Editing a minibinder against a DUF2271 domain-containing protein

The binder covers a largely helical surface on a DUF2271 domain-containing protein from Thermaceae, where charged side chains lie beside aromatic rings and leucines, with strands and loops around the edge. The binder is a 94-residue helical miniprotein. All structures and binding effects described here are computed, and none has been measured.

Target sequence: MLKRYYSRRSFFRRVLGGALALGLSRAQAGKPWPQGFVLEVAFAYEGGGFRYRAPYVAAYVEDEKGNLVRTLALFLMPGKGERWWDALRRYYLLGDVAAMRALSGPTRPPGRYAVAWDGKDERGRTVTQGVYYVCVEYAREHGPYELFREKVELSDKPFQKAYTLKGELKEVVLDYRKKA

Starting binder sequence: SFARRQLRFVRESAEDLRRIGGSLEEIRRFVQLSAYHARRLAARDDPEAARRLLAAVRASLDDLYEESRREGPPRFPEPEAQALLDELERRLSE

In the starting model, the binder's first helix rests R5 against target W84 and F9 against target D86 and R89. Binder E12 and D16 form salt bridges with target R89, and binder I20 lies against target R90 and R149. On the second helix, binder E26 pairs with target R90 while sitting near the like charge of target E62. Binder R29 hydrogen-bonds to the backbone of target G95, and binder L33 meets target Y92 and L93.

Every edit is made in the binder, and each mutant is built from and compared with the current lead, initially the starting design.

1. The predicted affinity of F9→A + E12→Q comes out behind that of the starting design. In the first helix, alanine removes the ring that covers target D86 and R89, while glutamine removes the charge that pairs with R89. The mutant cannot be placed reliably on the target, so its contacts are unknown, and either edit could be responsible.

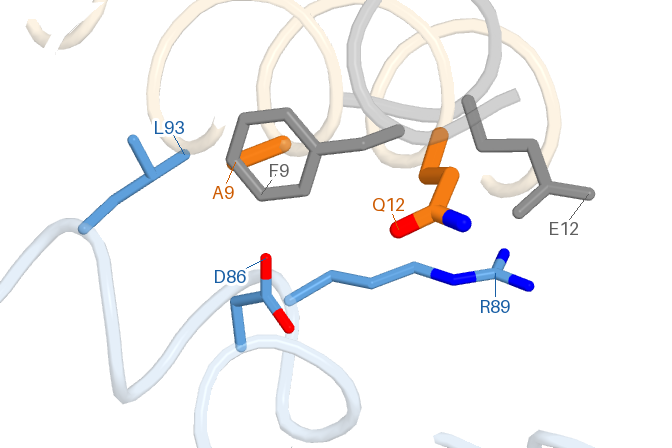
F9→A + E12→Q near target D86, R89 and L93, with old side chains gray, new ones orange and target residues blue. Throughout, dashed lines are the polar contacts of just the one model drawn; the text counts only contacts that most of the models share.

2. For E12→L, predicted affinity falls. Leucine could in principle lie along the hydrocarbon stem of target R89, but it cannot form the glutamate's salt bridge. Although the model offers no dependable pose, this single edit suggests that position 12 benefits from a negative charge.

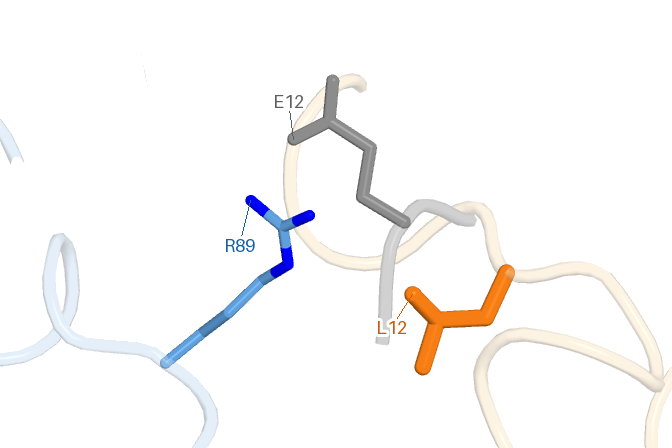
E12→L beside target R89, with the mutant laid onto the earlier pose.

3. H37→F + L92→V is predicted to bind better. In the second helix, binder H37 only grazes target D86, and the phenylalanine brushes target Y92 as well. Binder position 92, in the fourth helix, has no lasting contact before or after. Elsewhere, binder Q6 gains a hydrogen bond to target D86. A more hydrophobic ring may suit the tyrosine's surroundings, but neither edit is isolated. Both are carried into the new lead.

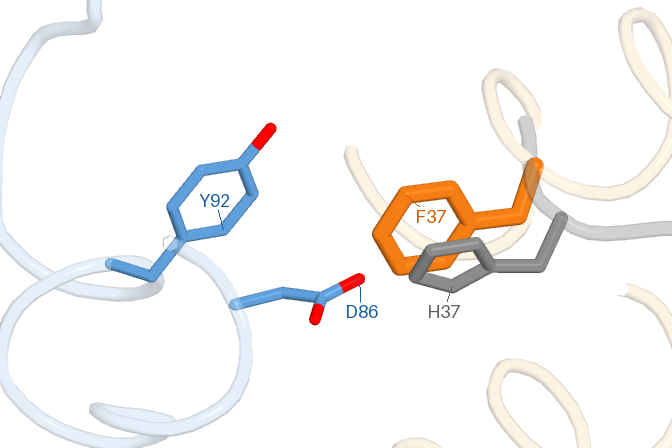
H37→F with target D86 and Y92.

4. The modelled affinity of Q6→K comes out ahead of the current lead. The first-helix glutamine's hydrogen bond to target D86 becomes a salt bridge from lysine. The binder shifts, and its R5 gives up a salt bridge that it makes to the same aspartate in the preceding model. The net gain suggests that position 6 is the better place from which to offer D86 a positive charge. K6 is kept.

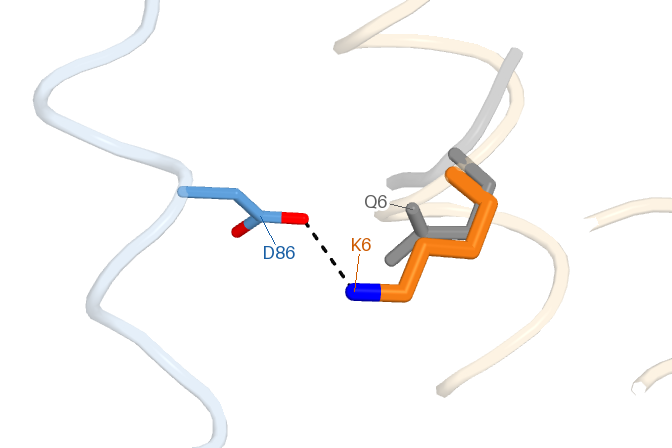
Q6→K with target D86.

5. With F9→M + F37→W, predicted affinity falls sharply. Binder F9 lies against target D86, R89 and Y92, whereas methionine retains only D86. The bulkier tryptophan at 37 skims target Y92 and no longer reaches D86. The pose moves, and the return of binder R5's salt bridge to D86 does not compensate. Losing the flat ring at 9 is a plausible cause, though the tryptophan may contribute.

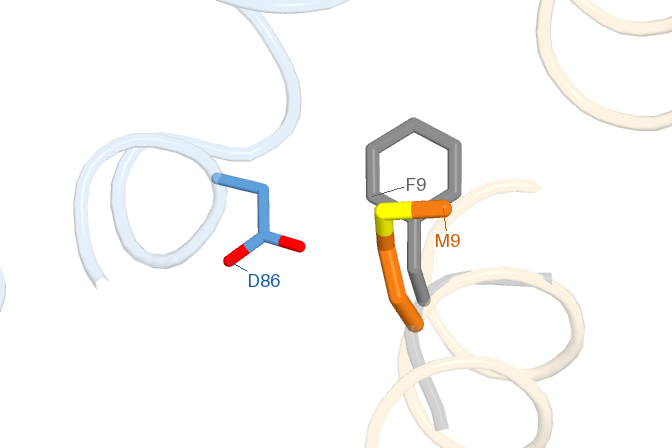
F9→M near target D86, with the old binder laid onto the new pose.

6. E26→A + R29→L is expected to bind far worse. Both edits lie in the second helix, where binder E26 forms a salt bridge with target R90 and binder R29 rests against target L93. Alanine cannot pair with a charge, and leucine lacks arginine's reach and hydrogen-bonding tip. No trustworthy pose emerges, and the two effects cannot be separated.

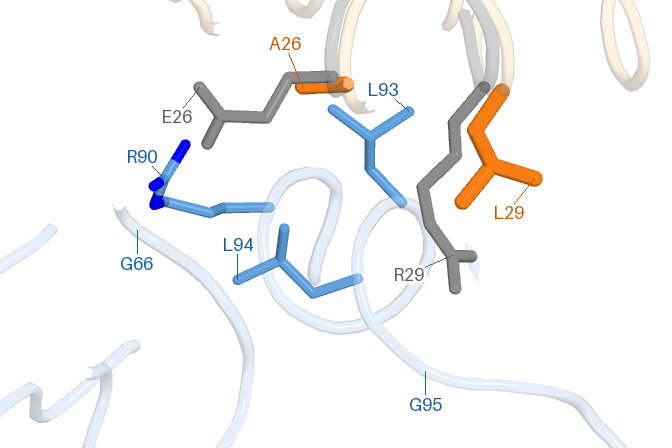
E26→A + R29→L on the earlier pose, with target G66, R90, L93, L94 and G95.

7. The computed affinity of E12→D + D16→G comes out far behind the current lead. The shorter acid at 12 still lies against target R89 and keeps its salt bridge, but glycine at 16 loses both kinds of contact. As the pose shifts, binder I20 also leaves target R149. The contacts point toward position 16, where glycine may additionally loosen the helix, although the edits are only tested together.

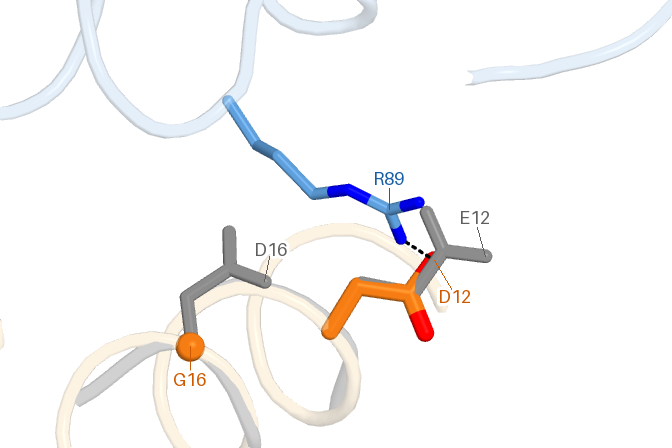
E12→D + D16→G around target R89, with the old binder laid onto the new pose.

8. For S13→V + E80→D, predicted affinity rises. Binder S13, in the first helix, hardly reaches target R89, while valine nestles against both R89 and L93. Position 80, in the fourth helix, stays clear of the target. The binder settles differently, with its S23 hydrogen-bonding to the backbone of target K65 and its E26 again near target E62. Filling a small hydrophobic gap is the likeliest explanation, though valine is not tested alone. Both edits join the lead.

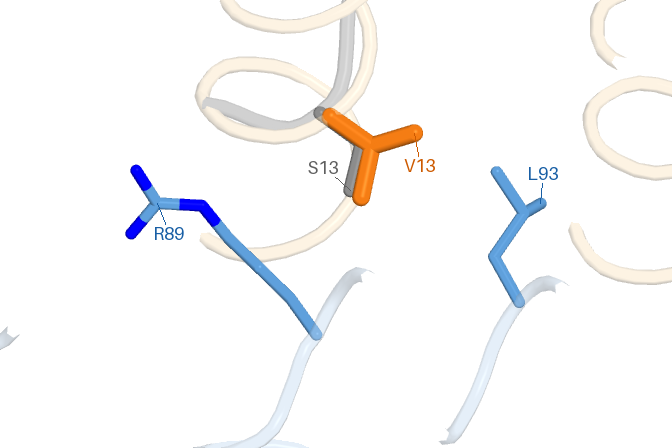
S13→V with target R89 and L93, with the old binder laid onto the new pose.

9. L24→P + R58→Q is predicted to bind far worse, and its placement is uncertain. Neither binder L24, in the second helix, nor R58, in the third, has a steady contact with the target, so lost contacts do not explain the result. Proline restricts the backbone and might distort the helix that presents E26, R29 and L33.

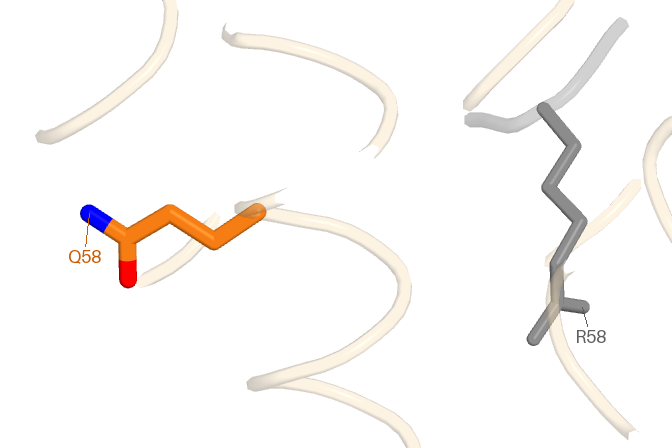
R58→Q on the earlier pose, with no target residue close enough to draw.

10. The modelled affinity of E25→D comes out about even with the current lead. This second-helix position only brushes target N67 with either acid, despite a shift in pose. Side-chain length seems to matter little at this edge of the interface, and the lead keeps E25.

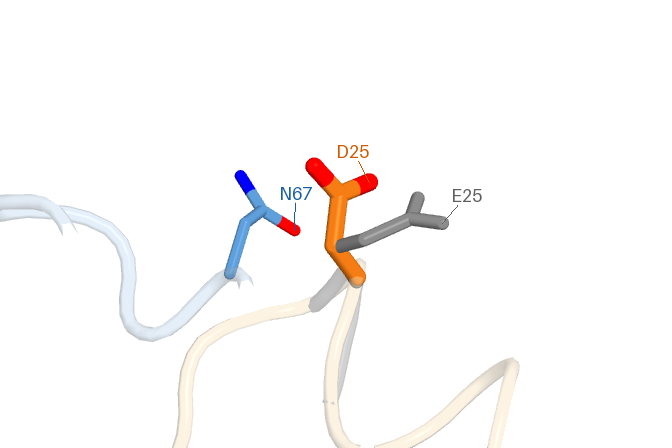
E25→D beside target N67.

11. For D16→E, predicted affinity falls. This edit also preserves the charge, but the longer side chain leaves target R89 and merely grazes target L147. The pose shifts, and binder E12 loses its own salt bridge to R89. Position 16 therefore appears to need the reach of aspartate as well as its charge: a conservative edit can still unsettle a closely fitted group of residues.

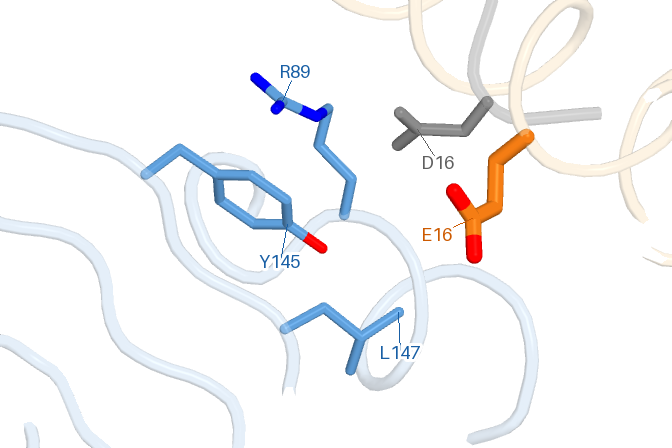
D16→E with target R89, Y145 and L147.

12. G22→A + R58→Q is expected to bind far worse, with no reliable pose to inspect. Neither original residue holds a contact with the target. Binder G22 sits in the loop between the first two helices, and glycine allows backbone angles that alanine disfavors. A strained turn could misalign those helices, though this is only an inference.

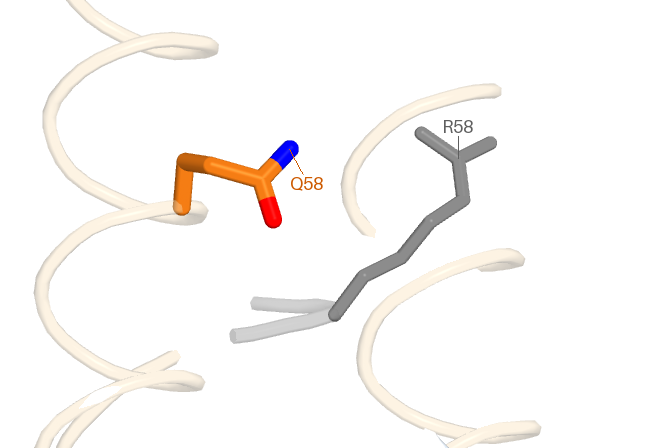
R58→Q laid onto the earlier pose, with no target residue in drawing range.

13. The predicted affinity of F9→A + L33→R comes out far behind the current lead. Alanine strips away the ring that meets target D86, R89 and Y92, and arginine puts a charge where binder L33 lies against target Y92 and L93. The model cannot settle on a pose. Loss of hydrophobic cover from both helices is a reasonable explanation, but each edit's share is unknown.

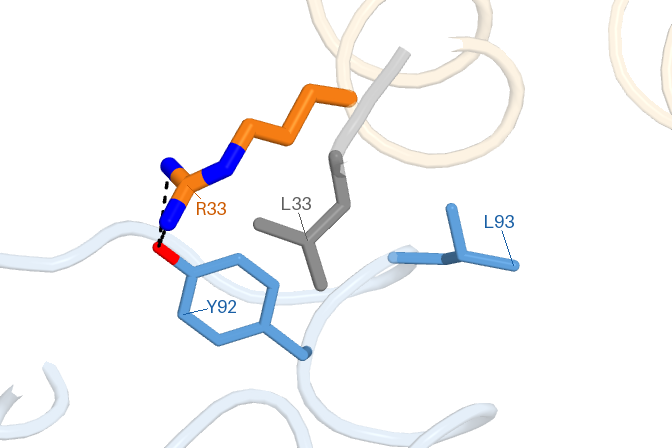
L33→R with target Y92 and L93.

14. With E25→D + R58→Q, predicted affinity stays roughly level. The acid at 25 still skims target N67. In a shifted pose, the glutamine at 58 lightly touches target Y5, and binder R69 comes near the like charge of target R14. These peripheral changes appear to add up to little, and neither edit is kept.

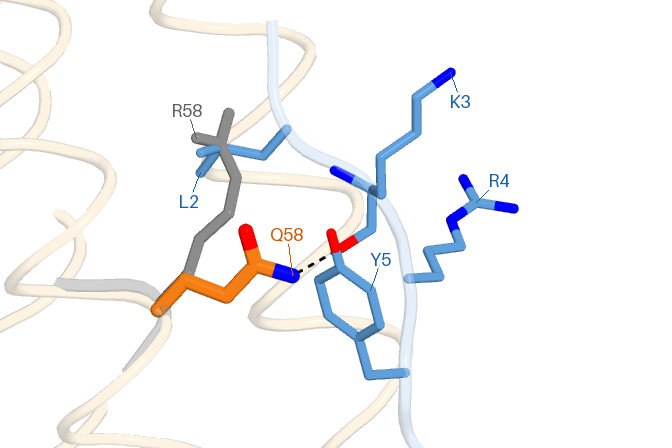
R58→Q near target L2, K3, R4 and Y5, with the old binder laid onto the new pose.

15. L17→Q + F37→L is predicted to bind far worse. Binder L17, in the first helix, lightly touches target R90 and L93, and the polar glutamine keeps only the touch on L93. Leucine at 37 loses the ring's slight contact with target Y92. The pose shifts, moving binder E26 away from target E62 but also pulling binder R29 off L93. Such light contacts hardly explain so large a drop, so one or both original residues may help hold the helices in position.

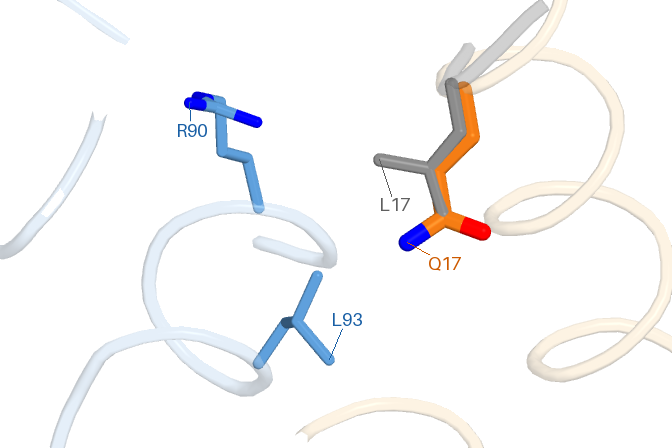
L17→Q with target R90 and L93.

16. The computed affinity of R58→Q alone comes out about even with the current lead. The pose shifts, and the glutamine brushes target Y5, Y6 and F11, where arginine has no lasting contact. The edit is not kept, but it clarifies mutants 9 and 12: their large predicted losses probably come from L24→P and G22→A.

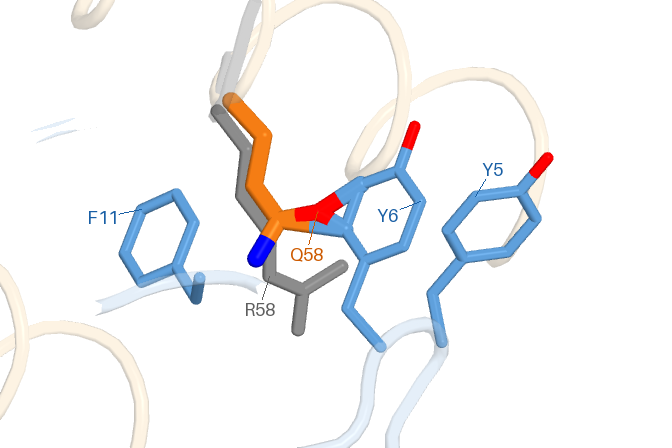
R58→Q with target Y5, Y6 and F11, with the old binder laid onto the new pose.

17. For D63→R, predicted affinity stays about level. The pose moves, but neither side chain at this third-helix position makes a steady contact with the target. That probably explains why even a charge reversal is tolerated, and the lead is unchanged.

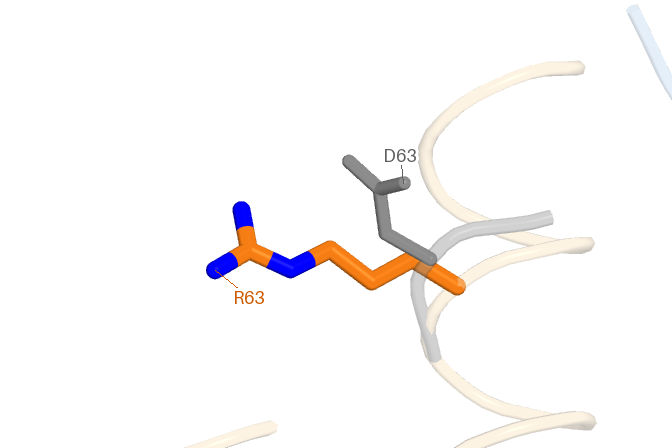
D63→R, with no target residue near enough to draw.

The best design overall is mutant 8, which carries Q6→K + S13→V + H37→F + E80→D + L92→V. It is predicted to bind far better than the starting design, and its interface is modelled with confidence.

Final binder sequence: SFARRKLRFVREVAEDLRRIGGSLEEIRRFVQLSAYFARRLAARDDPEAARRLLAAVRASLDDLYEESRREGPPRFPEPDAQALLDELERRVSE

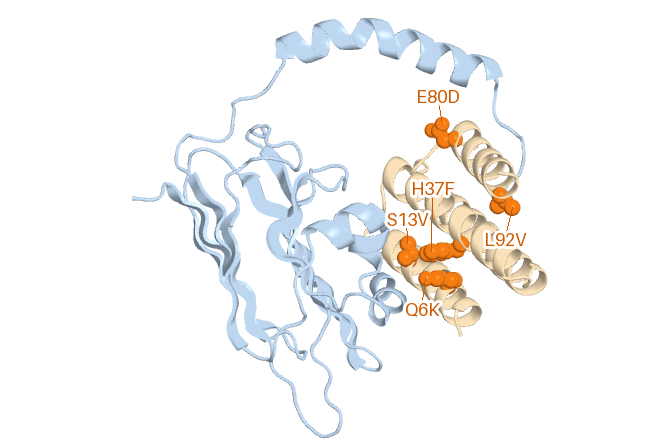
The final complex, with the target pale blue, the binder pale orange and side chains that differ from the start as orange spheres.

Against this target, the predictions favor complementary charges arranged around a hydrophobic patch. Target R89 is best served by an acid at binder position 12 and specifically aspartate at 16, while target D86 favors lysine at binder position 6. Target R90 pairs with binder E26. Between the charges, the favored design has an aromatic ring at 9, valine at 13 and leucine at 33, which together cover the stem of target R89, Y92 and L93. It also retains binder L17, F37 and R29, the last now lying against target L93 and L94 and hydrogen-bonding to the L94 backbone. Support for these residues comes from combined edits, so it is less certain than at 6, 12 and 16.

Around the rim, binder R5 meets target W84, I20 meets target R90, and S23 bonds to the backbone of target K65. Binder E78 and P79 rest against target Y6, and binder L85 against target L2. None of these binder positions is probed by an edit.

The predictions argue against removing the acids that face target R89, lengthening the one at 16, or putting small or polar side chains in place of the hydrophobic cover. They also favor keeping glycine at 22 and avoiding proline at 24, probably to preserve the binder's shape. The edits tried at binder positions 25, 58 and 63 make little predicted difference.